The binder covers a largely helical surface of the ECF RNA polymerase sigma factor SigW from Planctomycetota, where leucines and aromatic side chains lie among charged ones. Each effect described here is computed from a predicted structure of the complex, and nothing is measured.

Target sequence: MNTSDRINDELLVIRAQQGSEQAVTELVERWQHRLWRFAWRMTDDEQAAWDVLQEAWIVMSRTIGQLEVPAAFPAWAYRITSNKARDWIRRRQTRRRADHIYSSSRTEVDPDPVDRIDQFEDLTQALAALPGSDRAILSLYYEDGFSVSQIANILEVAAGTVKSRLHYARRRLRRSLSEVHDE

The starting design, a 70-residue minibinder: SDDDEELEYFKEKYREMARRAKNADEEEREKLKKEWYKLAKEFFKKFDGTTPAQLEVVDLFLSLWSLLQD

Modelled complex:
Amino acid sequence: MNTSDRINDELLVIRAQQGSEQAVTELVERWQHRLWRFAWRMTDDEQAAWDVLQEAWIVMSRTIGQLEVPAAFPAWAYRITSNKARDWIRRRQTRRRADHIYSSSRTEVDPDPVDRIDQFEDLTQALAALPGSDRAILSLYYEDGFSVSQIANILEVAAGTVKSRLHYARRRLRRSLSEVHDE
Amino acid sequence: SDDDEELEYFKEKYREMARRAKNADEEEREKLKKEWYKLAKEFFKKFDGTTPAQLEVVDLFLSLWSLLQD
Repeated sequence: MNTSDRINDELLVIRAQQGSEQAVTELVERWQHRLWRFAWRMTDDEQAAWDVLQEAWIVMSRTIGQLEVPAAFPAWAYRITSNKARDWIRRRQTRRRADHIYSSSRTEVDPDPVDRIDQFEDLTQALAALPGSDRAILSLYYEDGFSVSQIANILEVAAGTVKSRLHYARRRLRRSLSEVHDE
Repeated sequence: SDDDEELEYFKEKYREMARRAKNADEEEREKLKKEWYKLAKEFFKKFDGTTPAQLEVVDLFLSLWSLLQD
């Protein structure tokens, strides 16, 4: 994101706070893909990600006037989206129990042996086994570039939790690649 | 120091790969995944990834990994 894009987003936020519906529409167009991808990382469901994002934009439209610092819009938008994704996850868990469709919890099936797929896929499989909130931490930090404190705020978790999950990802990478042939 | 120069070599390689990844089609992305693995293995032959300077490189590899997985 270059400086021109950042300044444009801040101006759109100010205009949206003043009641401009067009500014809200432009913010949607500029941020929808990133927020959708984040919601998708959390829900692991394409349709759910769209539903979450729609709910998030309703809340954002209603509450953008309460955002004190326009420059904080990205973290603020991600936080609202995070909250809606967690709501969806809770509703899904309640539905699954009521339906007695608890297909066995994600069995940790050994990923395909490394010699059948390259080692990039091995790391991907290892990190995909993390709970959705832990995967979201990795995406926010490595993909979106948020700081530890921003992630803690977005996900409403302790900064220590964020740090420990980043530490786990670094250890998994090291272990996957440090002269490892399965001995 | 010599370690700082080697660490900058890895950082520069990461930046090069990240630029290629931003507009990569599926074929280039698969090529980049293989290059990512080879570069990461090269790094871990020389370093543990435990000092702060080395962790910066580890974080760059994880950022590139995240970018390449779609």

Its second and third helices face the target. Each trial changes two binder residues and is compared with the baseline, the best design up to that point.

## Trial 1: positions 33 and 68

Lys33Leu with Leu68Phe is predicted to make the binder bind worse. Both original side chains rest against the target's Phe120, and Lys33 forms a salt bridge with its Glu121. The variant has no reliable pose, so its contacts cannot show which change is responsible.

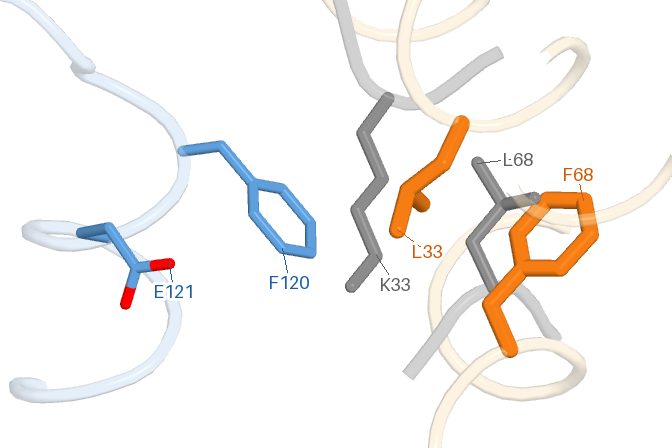
Lys33Leu and Leu68Phe near the target's Phe120 and Glu121, with old side chains gray, new ones orange and target residues blue. Throughout, dashed lines are the polar contacts of just the one model drawn; only those that persist from model to model count as bonds in the text.

## Trial 2: positions 44 and 68

For Phe44Asn with Leu68Tyr, the computed verdict is a loss. Phe44, on the second helix, lies against the target's Leu173, Arg174 and Leu177, which a small polar asparagine would probably cover poorly. Tyrosine might also crowd the target's Phe120, but no dependable pose emerges to test either idea.

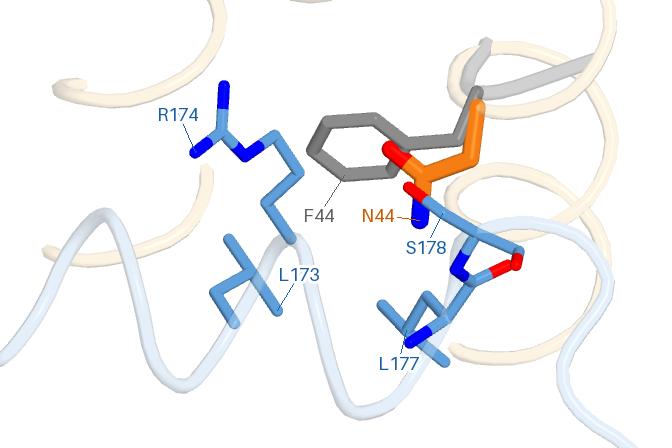
Phe44Asn, overlaid on the earlier pose, beside the target's Leu173, Arg174 and Leu177.

## Trial 3: positions 34 and 59

With Lys34His and Asp59Trp, the binder ends up with weaker predicted binding. Lys34 has no lasting target contact, whereas Asp59, on the third helix, hydrogen-bonds to the target's Tyr141 and Tyr142 and pairs with its Arg170. The variant's placement is uncertain, but losing that carboxylate is the likelier cause.

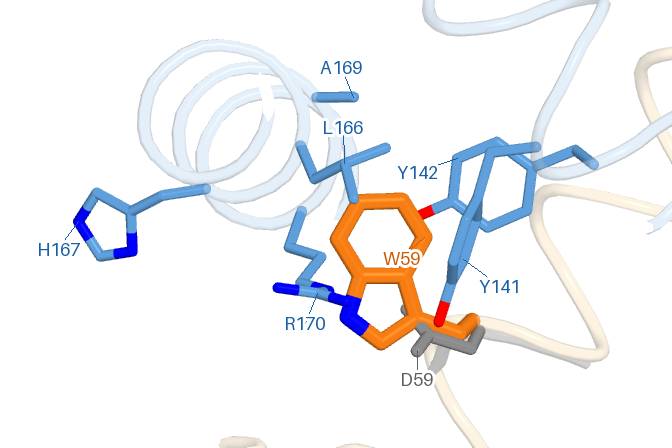
Asp59Trp, overlaid on the earlier pose, near the target's Tyr141, Tyr142 and Arg170.

## Trial 4: positions 33 and 34

Lys33Arg with Lys34Leu keeps predicted affinity near the baseline, and neither change is retained. Arg33 still touches the target's Phe120 but lacks the salt bridge to Glu121, suggesting that this bridge is dispensable. Leu34, like the lysine before it, makes no persistent contact.

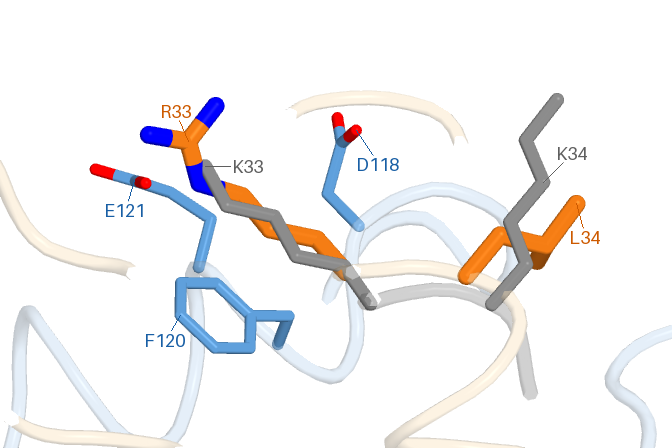
Lys33Arg and Lys34Leu near the target's Asp118, Phe120 and Glu121.

## Trial 5: positions 62 and 65

After Leu62Met and Trp65Tyr, modelled binding is better than the baseline's, and both are carried forward. Tyr65 keeps the tryptophan's contacts with the target's Phe120, Leu123, Thr124 and Leu127, including the hydrogen bond to Thr124, and adds one to that residue's backbone. Met62 retains the target's Tyr142 and Leu173 but gives up Ala169 and Arg170. Elsewhere, the binder's Tyr37 reaches the target's Ile117. The new hydrogen bonding may help, though neither change is tested alone.

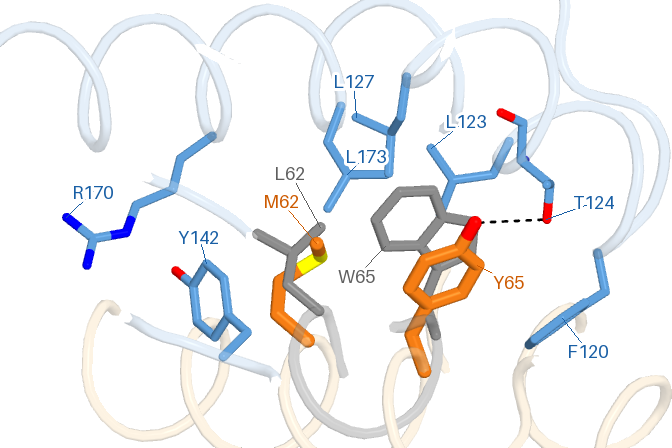
Trp65Tyr and Leu62Met among the target's Phe120, Thr124, Tyr142 and Leu173.

## Trial 6: positions 30 and 65

Glu30Ile with Tyr65Val makes little predicted difference, so the baseline stands. Val65 touches only the target's Phe120, losing the tyrosine's wider packing and hydrogen bonds. Ile30 makes no regular contact, but removes a negative charge near the target's Glu121. That relief, with new contacts from the binder's Trp36 and Ala40, may offset the smaller side chain.

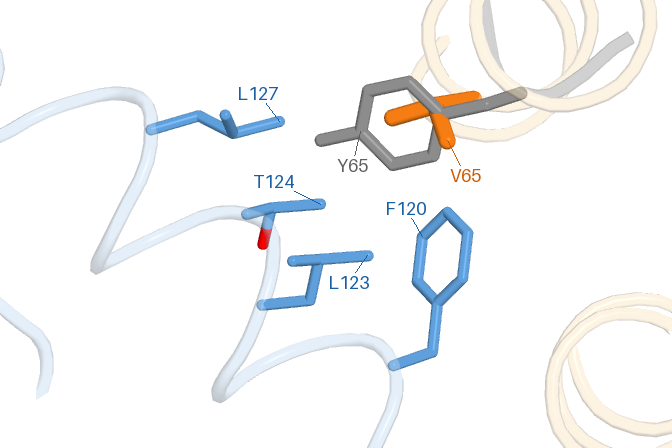
Tyr65Val beside the target's Phe120, Leu123, Thr124 and Leu127.

## Trial 7: positions 33 and 44

The prediction for Lys33Leu with Phe44Tyr is a loss. Leu33 stays against the target's Phe120 but cannot pair with Glu121, while Tyr44 keeps Arg174 and Leu177 and leaves Leu173. The binder's Trp36 also loses Phe120 and gains Leu177. Since arginine at 33 drops the same salt bridge without apparent cost, this altered packing may matter more.

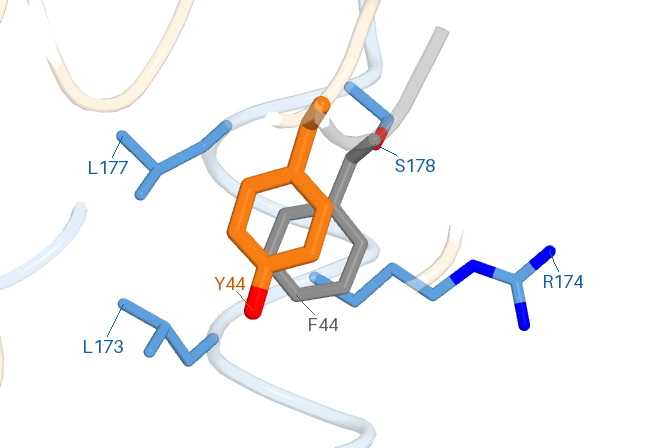
Phe44Tyr beside the target's Leu173, Arg174 and Leu177.

## Trial 8: positions 41 and 66

Given Lys41Pro and Ser66Pro, the binder is expected to bind far worse. In the baseline, Lys41 hydrogen-bonds to the backbone of the target's Glu179, and Ser66 touches its Glu143. Proline lacks the backbone hydrogen that a helix needs, so both binding helices may be distorted, and the variant finds no convincing pose.

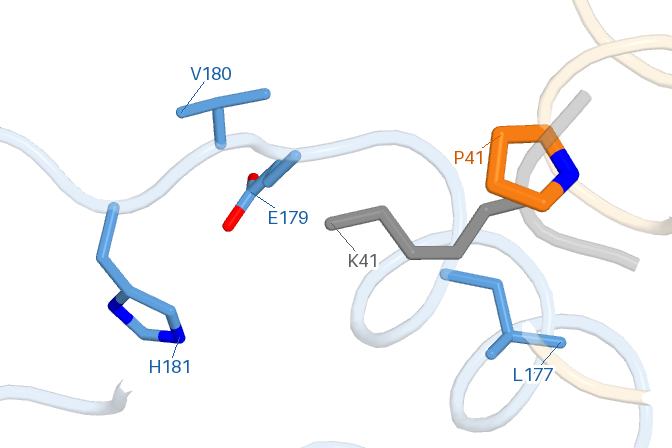
Lys41Pro near the target's Leu177 and Glu179.

## Trial 9: positions 37 and 69

Tyr37Val with Gln69Ile raises predicted affinity, and the pair enters the baseline. Tyr37 hydrogen-bonds to the target's backbone at Ile117 and Asp118, and Gln69 to its Thr124. Their replacements give up these bonds and both settle against the target's Phe120, with Val37 also keeping Gln119. The binder's Trp36 gains contact with Leu173 and Leu177. Nonpolar cover around Phe120 plausibly outweighs the lost bonds.

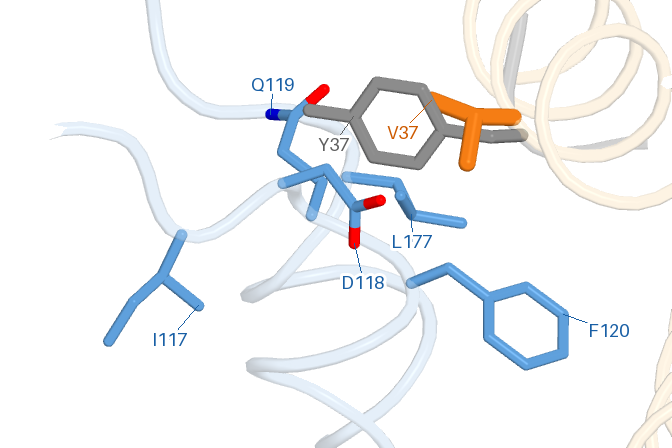
Tyr37Val near the target's Ile117, Asp118, Gln119 and Phe120.

## Trial 10: positions 55 and 68

Computed binding after Leu55Lys and Leu68Asp is far worse than the baseline's. Leu55 grazes the target's Arg170, and Leu68 rests on its Phe120. No trustworthy pose results, but lysine could be repelled by the arginine, and aspartate would put a charge against a nonpolar ring.

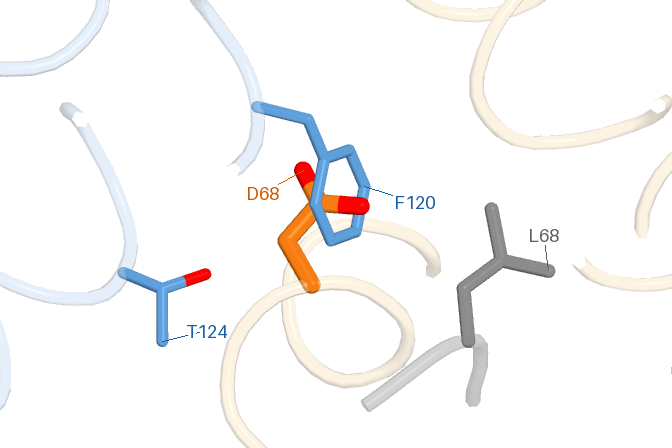
Leu68Asp, overlaid on the earlier pose, near the target's Phe120 and Thr124.

## Trial 11: positions 40 and 59

Ala40Lys with Asp59Pro makes predicted binding far worse. Ala40 lightly touches the target's Leu177, where a long charged side chain may not fit. Proline cannot reproduce Asp59's bonds to the target's Tyr141, Tyr142 and Arg170, and may bend the third helix. Without a reliable pose, these explanations remain inferences.

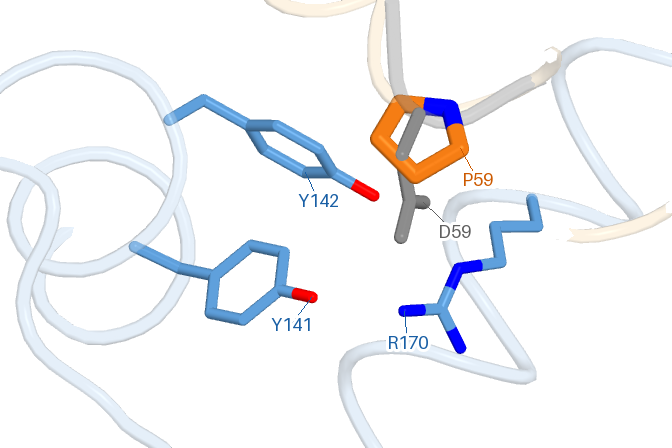
Asp59Pro, overlaid on the earlier pose, beside the target's Tyr141, Tyr142 and Arg170.

## Trial 12: positions 44 and 66

For Phe44Tyr with Ser66Tyr, the computed verdict is a large gain, and both join the baseline. Where serine meets only the target's Glu143, Tyr66 spreads across Leu138, Tyr142 and Glu143. Tyr44 keeps the target's Arg174 and trades Leu173 for Leu177. Because Phe44Tyr also appears in the unfavorable trial 7, the broader packing at 66 is the likelier source, although the partner change and baseline differ.

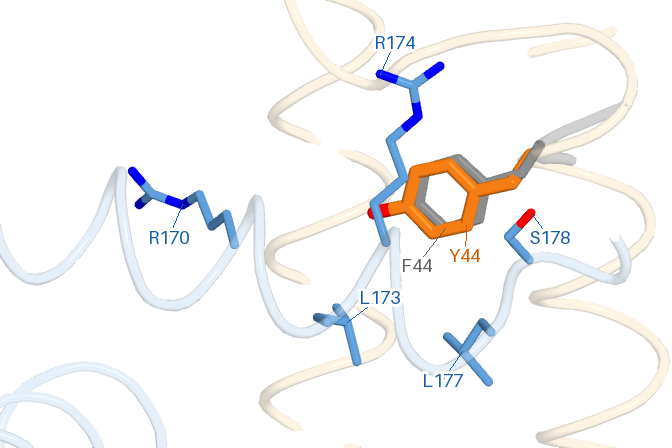
Phe44Tyr beside the target's Leu173, Arg174 and Leu177.

## Trial 13: positions 50 and 63

With Thr50Glu and Ser63Ile, the binder ends up binding better in the prediction, and both are kept. Ile63 sits against the target's Tyr142, which serine only brushes. In the binder's loop, Glu50 just reaches the target's Arg174, unlike the threonine, and the backbone of nearby Asp48 gains a hydrogen bond to that arginine. Fuller packing and complementary charge could both contribute.

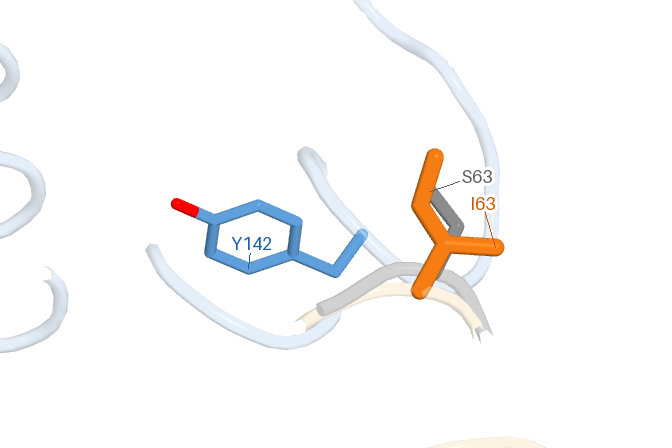
Ser63Ile beside the target's Tyr142.

## Trial 14: positions 58 and 59

Val58Arg with Asp59Gly sharply lowers predicted affinity. Both original residues contact the target's Arg170. The variant puts a positive charge beside it and removes the carboxylate that pairs with it, while glycine may loosen the helix. These are plausible causes, but the pose is too uncertain to confirm them.

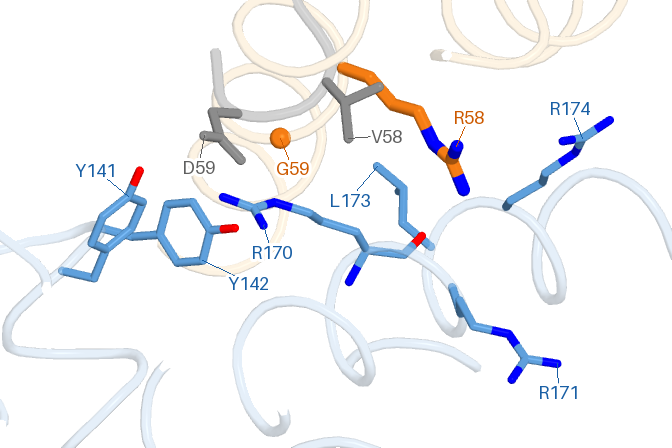
Val58Arg and Asp59Gly, overlaid on the earlier pose, near the target's Tyr141, Tyr142 and Arg170.

## Trial 15: positions 44 and 66

After Tyr44Asn and Tyr66Arg, modelled binding falls far below the baseline's. Asn44 hydrogen-bonds to the target's Arg174 but loses Leu177. Arg66 forms a salt bridge with the target's Glu143, yet leaves Leu138 and Tyr142 and approaches the like-charged target residue Arg41. The new polar bonds apparently cannot replace the aromatic packing.

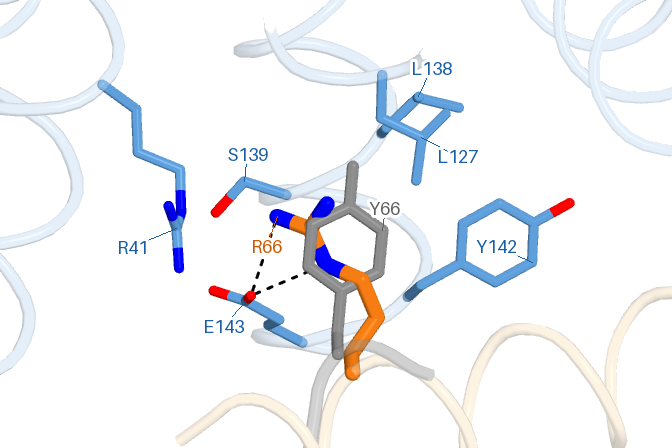
Tyr66Arg among the target's Arg41, Leu138, Tyr142 and Glu143.

## What the target favors

The best design is that of trial 13, carrying Tyr37Val, Phe44Tyr, Thr50Glu, Leu62Met, Ser63Ile, Trp65Tyr, Ser66Tyr and Gln69Ile. It has a confidently modelled interface and is predicted to bind far better than the start.

Final sequence: SDDDEELEYFKEKYREMARRAKNADEEEREKLKKEWVKLAKEFYKKFDGETPAQLEVVDLFMILYYLLID

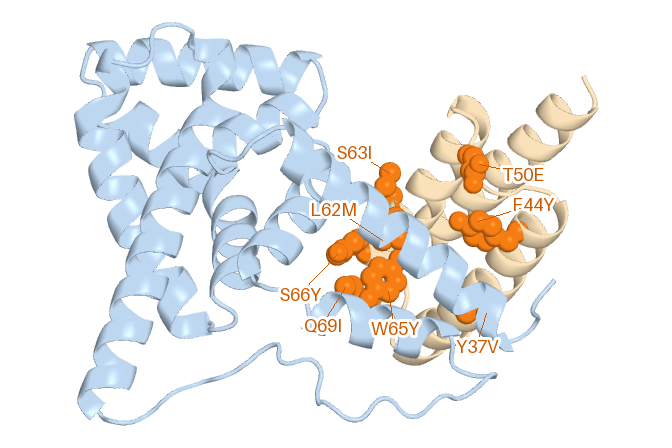
The final complex, with the target pale blue, the binder pale orange and side chains that differ from the start as orange spheres.

The predictions favor broad nonpolar cover with a well-placed acidic residue, though paired changes leave individual contributions uncertain. Around the target's Phe120, they favor the binder's Trp36 with aliphatic side chains at 37, 68 and 69. Tyrosine at 65 extends this cover to the target's Leu123, Thr124 and Leu127, although valine is tolerated alongside Glu30Ile. The target's Tyr142 suits methionine at 62, isoleucine at 63 and tyrosine at 66, while its Arg174 and Leu177 suit an aromatic ring at 44. Aspartate at 59 complements the target's Tyr141, Tyr142 and Arg170, and every variant lacking it fares worse.

The predictions disfavor proline in the binding helices, positive charge near the target's Arg170, and charged or small polar side chains in place of those at 40, 44, 66 and 68. Variants with leucine at 33 or an aromatic ring at 68 also fare worse, so added hydrophobic bulk appears useful only where it fits.